Researcher: The target is a DICT domain-containing protein from Actinomycetota, possibly just one domain of it: MRQASKSLLLEVSRHLERQAMSSTSSAVVLATFQNPRHLTPATVDRYSSLAAQAAFVGALGADMPAEPATGVRGATLEQGDPVLGEWDVAVIGPHFAGALVSRDLGDDGPDHDRRFSYVLTHDRTLAVQVACALMARV

The starting design is a 70-residue minibinder: MTKEEAKRLVTRKFVDYYLETGDLEEAKKRIKEVIKFVKDEGLLSKEELLKYLRQYNQNHIIEVAEEVFN

Co-folded model of the target and the binder:
């Protein structure tokens, strides 16, 4: 099982998000957030920009508002859903597919140094499976 | 079916079709039937559907909805 710091996985997630911002903007973007507190103003701005370009942007998490950022479809994950413990990003477009699936390891360190186990894939079949699983919750 | 359920049906099916086929034009073809169902069953007015689609920047679906409700 691979592990990385939160700061590294933030750069990975932003890389995936940037693929959705390509000039052809036909991507489906789906992301999970453990709760709305992770939707910082910077994240809200990024996701509003994604929603202006992408074919669909969904944000899932505990107590998620219906529109957590302009143009973004929010979905509340039910208590007991295993996805609640995950930080996932799936980006699917006609010429790009990628998914990050990660889980907080629950250490006591400073937030930016916290450790996550993760899988990163660019296999379209696997990335689409991640996206479908997230869409089932939307 | 409630209005909210109808709105979710249209957007959910479009994304599902797109993810399944990997082809936006095919997804647009398939969503036409769903939008026609929504129209024929009176589940949403043109204005209600378009307002929702614009809220969530669903431009591909807007194109099809305008065609169906023409």
């Amino acid at each position: 099982m691979r592990q990385a710091s939160k700061s590294l996985l933030l750069e990975v997630s932003r890389h995936l998000e940037r693929q959705a911002m390509s000039s052809t903007s036909s991507a489906v973007v789906l992301a999970t957030f453990q709760n709305p507190r992770h939707l910082t103003p910077a994240t809200v701005d990024r996701y509003s920009s994604l929603a202006a370009q992408a074919a669909f942007v969904g944000a899932l998490g505990a107590d998620m508002p219906a529109e957590p950022a302009t143009g973004v479809r929010g979905a509340t994950l039910e208590q007991g859903d295993p996805v609640l413990g995950e930080w996932d990003v799936a980006v699917i477009g006609p010429h790009f597919a990628g998914a990050l699936v990660s889980r907080d390891l629950g250490d006591d360190g400073p937030d930016h140094d916290r450790r996550f186990s993760y899988v990163l894939t660019h296999d379209r079949t696997l990335a689409v499976q991640v996206a479908c699983a997230l869409m089932a919750r939307v | 079916m409630t209005k909210e359920e109808a709105k979710r049906l249209v957007t959910r099916k479009f994304v599902d079709y797109y993810l399944e086929t990997g082809d936006l034009e095919e997804a647009k073809k398939r969503i036409k039937e769903v939008i026609k169902f929504v129209k024929d069953e009176g589940l949403l007015s043109k204005e209600e559907l378009l307002k929702y689609l614009r809220q969530y920047n669903q431009n591909h679906i807007i194109e099809v909805a305008e065609e169906v409700f023409n």

Where does it sit?

Modeller: Every structure and binding outcome here is predicted rather than measured. The binder's first helix lays Val15, Tyr18 and Leu19 against a hydrophobic target patch that includes Val28, Phe56, Ile92 and Met135. Its third helix and the following loop meet target Glu67, Arg73 and nearby backbone.

Researcher: Suppose I claim that the D16N candidate binds better than the start. Agree or disagree?

Modeller: Agree, it is predicted to bind better, and it becomes the reference, our best design so far. In helix 1, both Asp16 and Asn16 only graze target Met135, while binder His60 gains a hydrogen bond to the backbone of target Ser25. Removing a charge beside a hydrophobic patch may help.

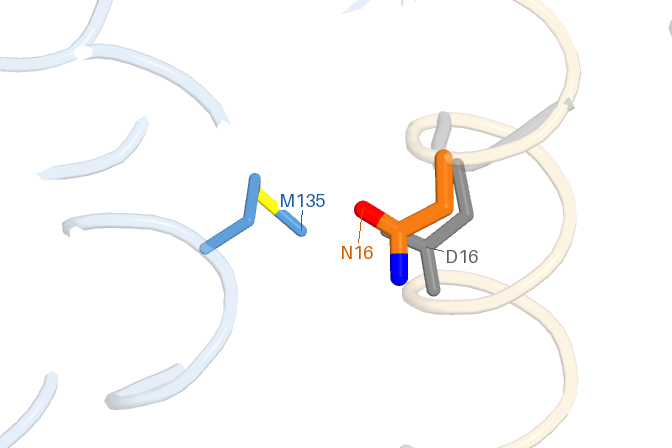
D16N beside target Met135, with the old side chain gray, the new one orange and target residues blue. In every panel, a dashed line is a polar contact in that particular model; the text follows the consensus of the predictions, so the two can differ.

Researcher: What's the likely effect of L24I?

Modeller: No real change in predicted binding, so the reference stays. In helix 2, Leu24 brushes target Ser25 and Ser26, and Ile24 brushes Ser26 and Ala55. Such light contact probably cannot distinguish the two isomers.

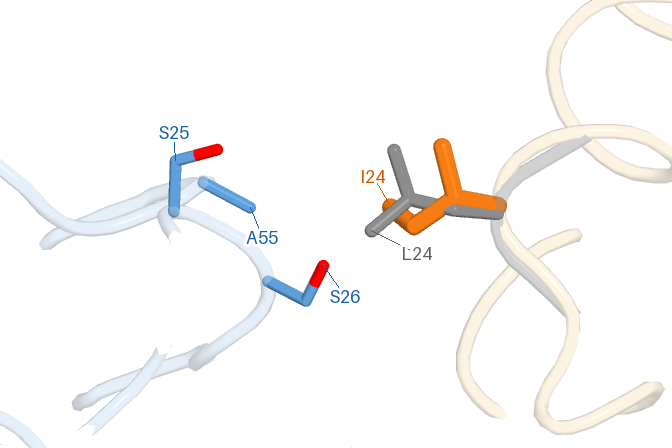
L24I near target Ser25, Ser26 and Ala55.

Researcher: Is F37Y+Y52F predicted to bind more strongly?

Modeller: Yes, far more strongly, and both substitutions are carried forward. Binder position 37, in helix 2, makes no lasting target contact either way. Position 52, in helix 3, only grazes target Arg73 in both the reference and the candidate, and binder Arg8 stops resting against that arginine. These contacts neither explain the gain nor show which substitution supplies it.

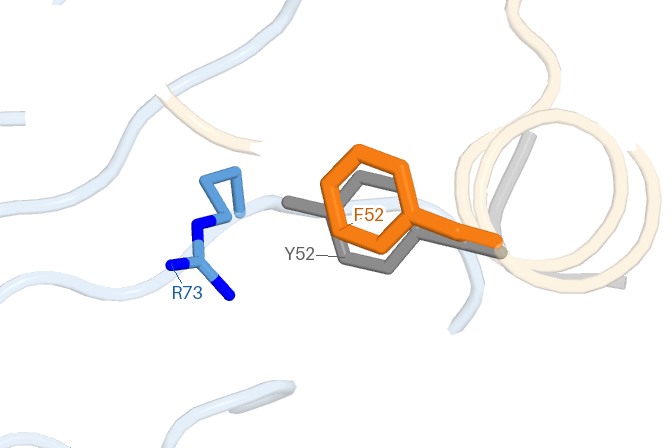
Y52F beside target Arg73.

Researcher: Does T11S+Y56F+Q58F bind less or more avidly than the reference?

Modeller: Less avidly, by prediction, so it is dropped. Binder position 11, in helix 1, touches the target lightly either way. Binder Phe56, in helix 3, keeps the tyrosine's packing but loses its hydrogen bond to the backbone of target Ala66. Loop position 58 trades a hydrogen bond to the backbone of target Ala55 for contact with target Phe56. The lost bonds may matter, but no substitution is isolated.

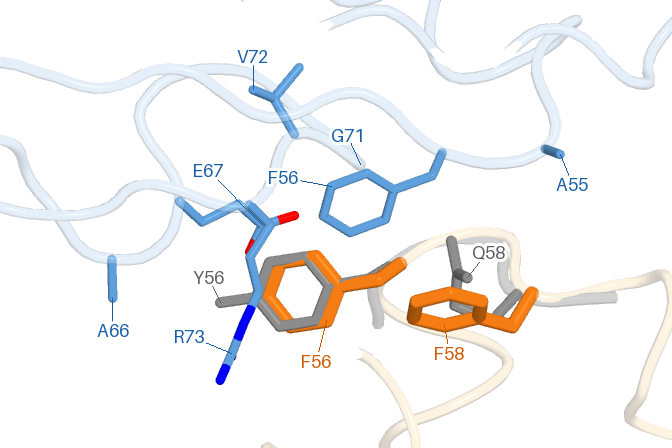
Y56F and Q58F among target Ala55, Phe56, Ala66, Glu67 and Arg73.

Researcher: Does V15A hold on to the target more tightly?

Modeller: Seemingly not; its modelled grip loosens greatly, so valine stays. Binder Val15 nestles against target Val28, Phe56 and Met135, whereas alanine reaches only Phe56. Contacts shift elsewhere too, with binder Asn57 losing its hydrogen bond to the backbone of target Ala51. The smaller side chain probably leaves the hydrophobic patch underfilled.

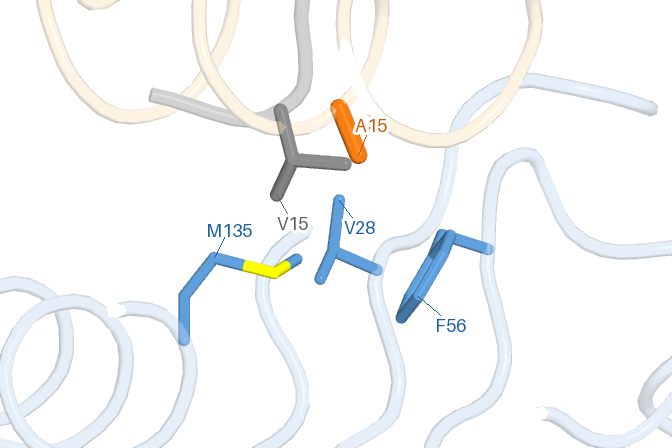
V15A with target Val28, Phe56 and Met135.

Researcher: Can Q58I be regarded as beneficial for engaging the target?

Modeller: Yes, it is predicted to be beneficial, and this candidate becomes the reference. The binder's loop gives up its hydrogen bond to the backbone of target Ala55, and Ile58 settles against target Phe56. Binder Thr11 now meets that ring too, Arg8 rests on target Val138, and Arg12 bonds to the backbone of target Ala136, though binder Tyr56 leaves target Gly71. Better cover of the ring plausibly outweighs the lost bond.

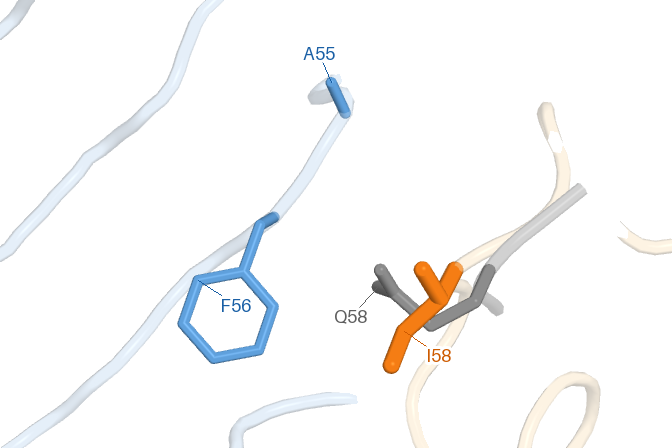
Q58I beside target Ala55 and Phe56.

Researcher: Suppose I claim that R12F+V15I+N57I binds better than the reference. Do you agree?

Modeller: I disagree; it is predicted to bind far worse and is set aside. Binder Ile15 keeps valine's partners. Binder Phe12 leans on target Met135 but loses arginine's bond to the Ala136 backbone, and loop residue Ile57 still lies against target Ala51 and Gly71 without asparagine's backbone bond. Those missing hydrogen bonds are plausible causes, though the effects cannot be separated.

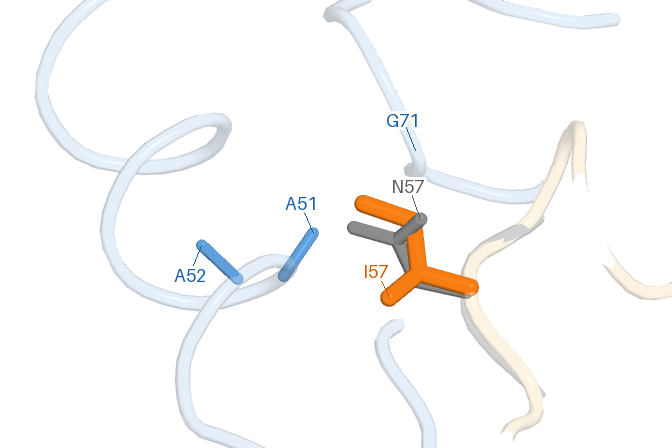
N57I near target Ala51, Ala52 and Gly71.

Researcher: What effect is Y18N+Y56W+I58F likely to have?

Modeller: A large predicted loss, leaving the reference unchanged. Binder Tyr18 bonds to the backbone of target Ser26 and covers Ser26, Val28 and Ala55; asparagine retains only Val28. Binder Trp56 touches target Ala66 without tyrosine's hydrogen bond, and binder Phe58 still meets target Phe56. Binder Gln55 also loses its bond to target Glu67. Shrinking one ring position while adding bulk elsewhere may spoil the fit.

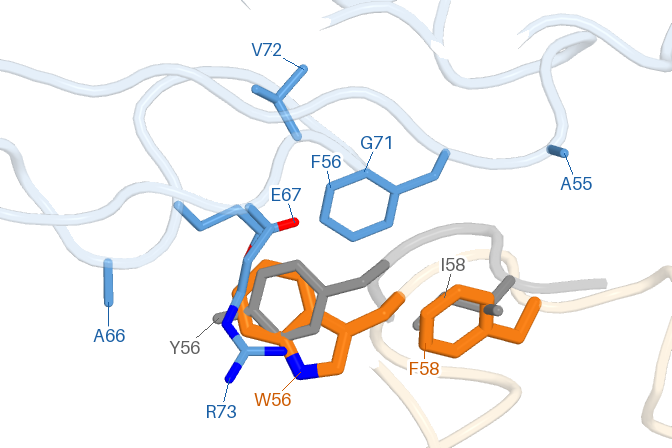
Y56W and I58F among target Ala55, Phe56, Ala66, Glu67 and Arg73.

Researcher: Is Y56F+H60A predicted to bind more strongly?

Modeller: No, it appears comparable and is not kept. Binder Phe56 loses the bond to target Ala66 but still lies against Glu67, Val72 and Arg73. In helix 4, Ala60 gives up histidine's contact with target Ala55. Unless opposing effects cancel, neither the hydroxyl nor the histidine seems essential.

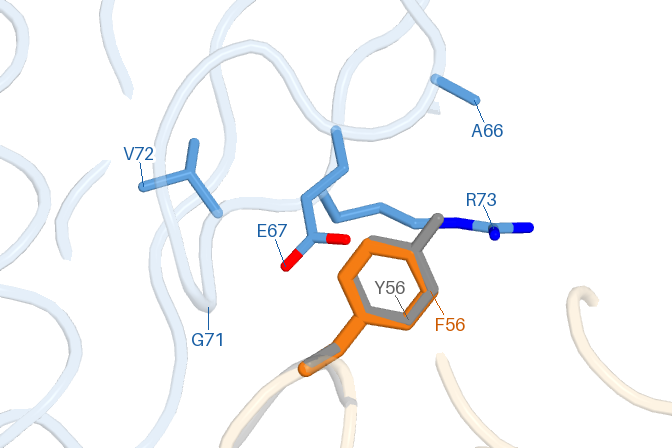
Y56F with target Ala66, Glu67, Gly71, Val72 and Arg73.

Researcher: Would R12F+Q55N+N57L bind less or more avidly?

Modeller: Far less avidly in the prediction, so the reference stands. Binder Phe12 and Leu57 touch the target but lose the backbone bonds to its Ala136 and Ala51. In helix 3, the shorter Asn55 loses glutamine's bond to target Glu67, and binder Arg8 comes near the similarly charged target Arg73. Nonpolar contact seems a poor replacement for this set of hydrogen bonds.

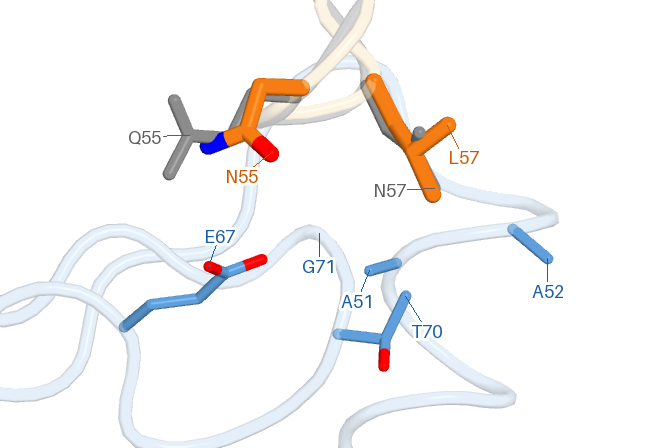
N57L and Q55N near target Ala51, Ala52, Glu67, Thr70 and Gly71.

Researcher: Does K7R give a tighter hold?

Modeller: Seemingly not; the computed grip stays similar, and the reference is retained. Neither lysine nor arginine at this helix 1 position steadily contacts the target, and the charge is unchanged. Binder Arg8 loses its packing against target Val138 at no evident cost.

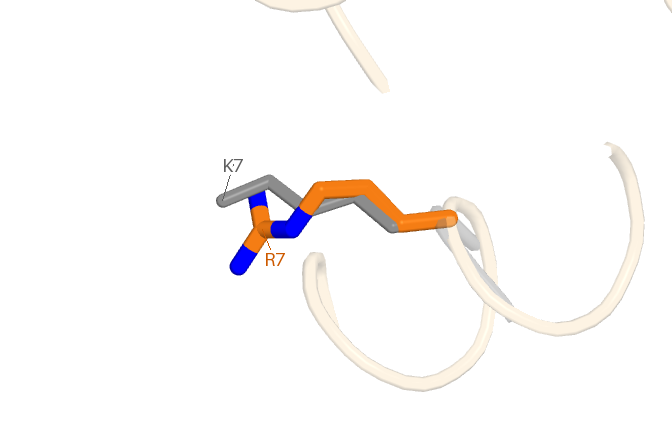
K7R, with no target residue close enough to be drawn.

Researcher: Can I58D+H60S be considered beneficial?

Modeller: No, it is predicted to be highly detrimental and is discarded. Binder Asp58 abandons target Phe56 and merely skims Ala55, while binder Ser60 loses histidine's contact with target Ala55. Since an earlier candidate tolerates losing His60, a charge replacing Ile58 beside a hydrophobic surface is the likelier cause.

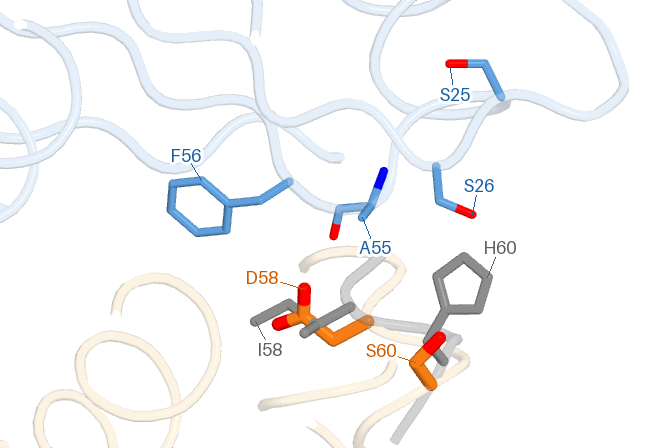
I58D and H60S near target Ser25, Ser26, Ala55 and Phe56.

Researcher: Take the claim that F14L+F52I+Y56E improves on the reference. Agree or disagree?

Modeller: Disagree; its predicted binding is far worse, and it is dropped. In the reference, Phe14 in binder helix 1 grazes target Ala55, while binder Phe52 and Tyr56 both rest against target Arg73. The candidate cannot be placed reliably on the target, so its contacts are unknown. Removing three aromatic rings could disturb either the interface or the binder's fold.

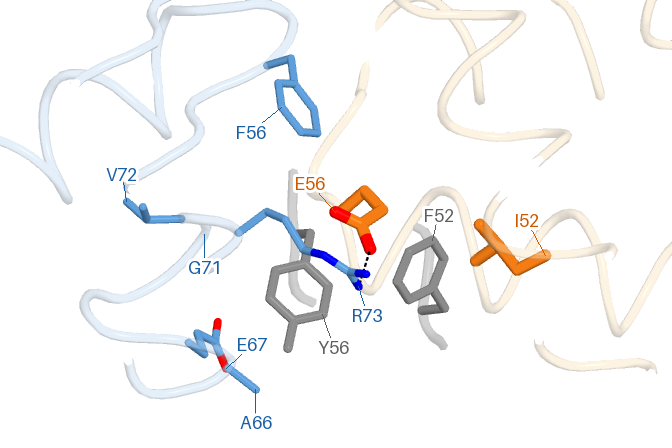
Y56E and F52I with target Phe56, Ala66, Glu67, Val72 and Arg73.

Researcher: What's the likely effect of I58V?

Modeller: A large loss in predicted binding, so isoleucine stays. One carbon smaller, binder Val58 only brushes target Ala55 and Phe56. Neighbouring Asn57 loses its backbone bond to target Ala51 and its contact with Gly71, and binder Arg8 approaches target Arg73. Isoleucine's reach may seat the whole loop, whereas valine offers neither that reach nor glutamine's hydrogen bond.

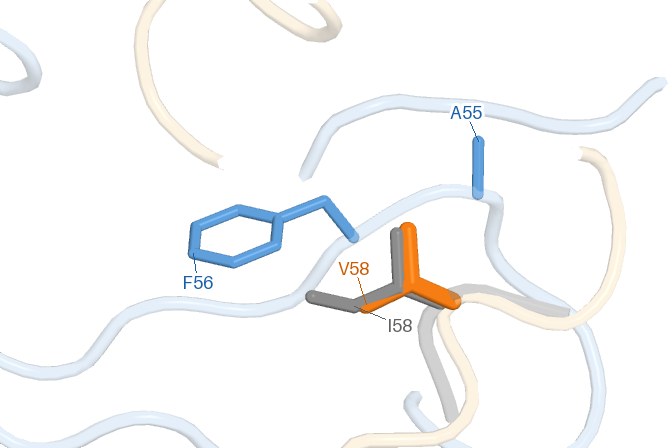
I58V beside target Ala55 and Phe56.

Researcher: Is K7R+E41K+Y56F predicted to bind more strongly?

Modeller: Yes, it appears to, and it becomes the reference. Binder positions 7 and 41, the latter in helix 2, have no steady target contact before or after. Binder Phe56 keeps the ring's packing without the bond to target Ala66, and binder Glu4 gains a salt bridge to target Arg73. K7R alone changes little, as does Y56F with H60A, so the charge reversal at 41 may contribute indirectly, but no candidate isolates it.

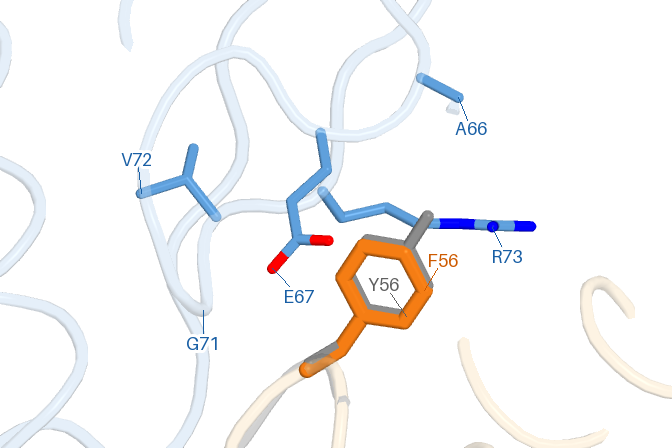
Y56F among target Ala66, Glu67, Gly71, Val72 and Arg73.

Researcher: Does V15F+G22W bind less or more avidly than that reference?

Modeller: Far less avidly, as modelled, so it is not kept. Binder Phe15 adds target Ala55 to valine's partners, and Trp22, replacing a loop glycine with no steady contact, reaches target Ile92, Gly93 and Pro94. However, binder Tyr18 and Asn57 lose their packing against target Ala55 and Ala51, respectively. The added bulk may displace the binder despite making new contacts.

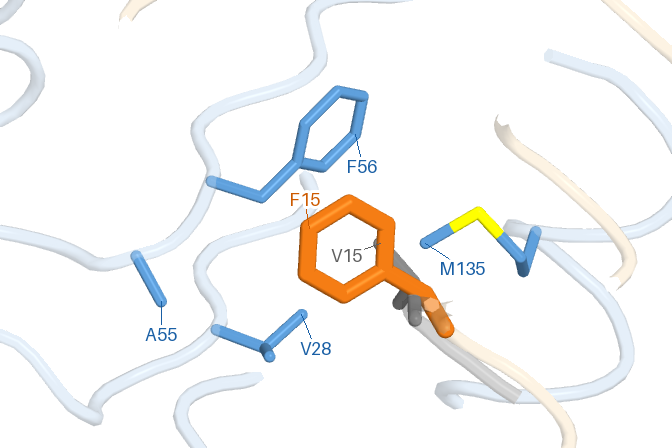
V15F with target Val28, Ala55, Phe56 and Met135.

Researcher: Which design is best overall?

Modeller: The one carrying K7R+D16N+F37Y+E41K+Y52F+Y56F+Q58I, which has a confidently modelled interface and is predicted to bind far better than the start: MTKEEARRLVTRKFVNYYLETGDLEEAKKRIKEVIKYVKDKGLLSKEELLKFLRQFNINHIIEVAEEVFN

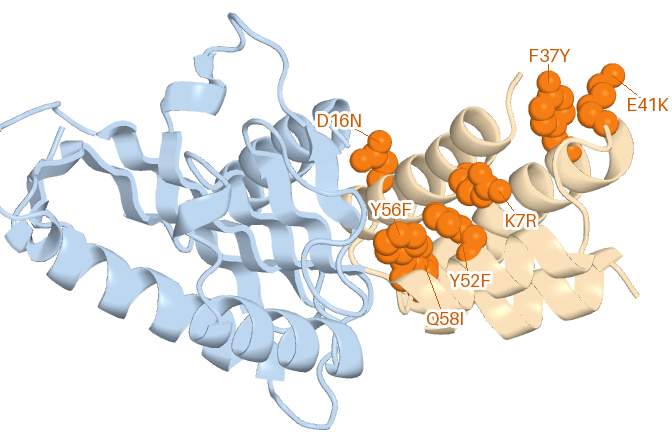
The final complex, with the target pale blue, the binder pale orange and side chains that differ from the start as orange spheres.

Researcher: What does this target want from a binder?

Modeller: The predictions favor closely sized hydrophobic side chains around target Val28, Phe56 and Met135: valine at binder position 15 and isoleucine at 58, with Tyr18 and Leu19 covering the adjoining surface. They also favor aromatic rings at binder 52 and 56 against target Arg73, where hydroxyls appear dispensable.

Around that core, the favored designs have a neutral Asn16 and keep hydrogen bonds from binder Arg12, Tyr18 and Asn57 to the target backbone, and from Gln55 to target Glu67, although the evidence for those bonds comes from combined substitutions. The predictions argue against shrinking binder position 15 or 58 and, less directly, against placing a charge at 58, adding bulk at 15 and 22 together, or trading those hydrogen bonds for hydrophobic contact.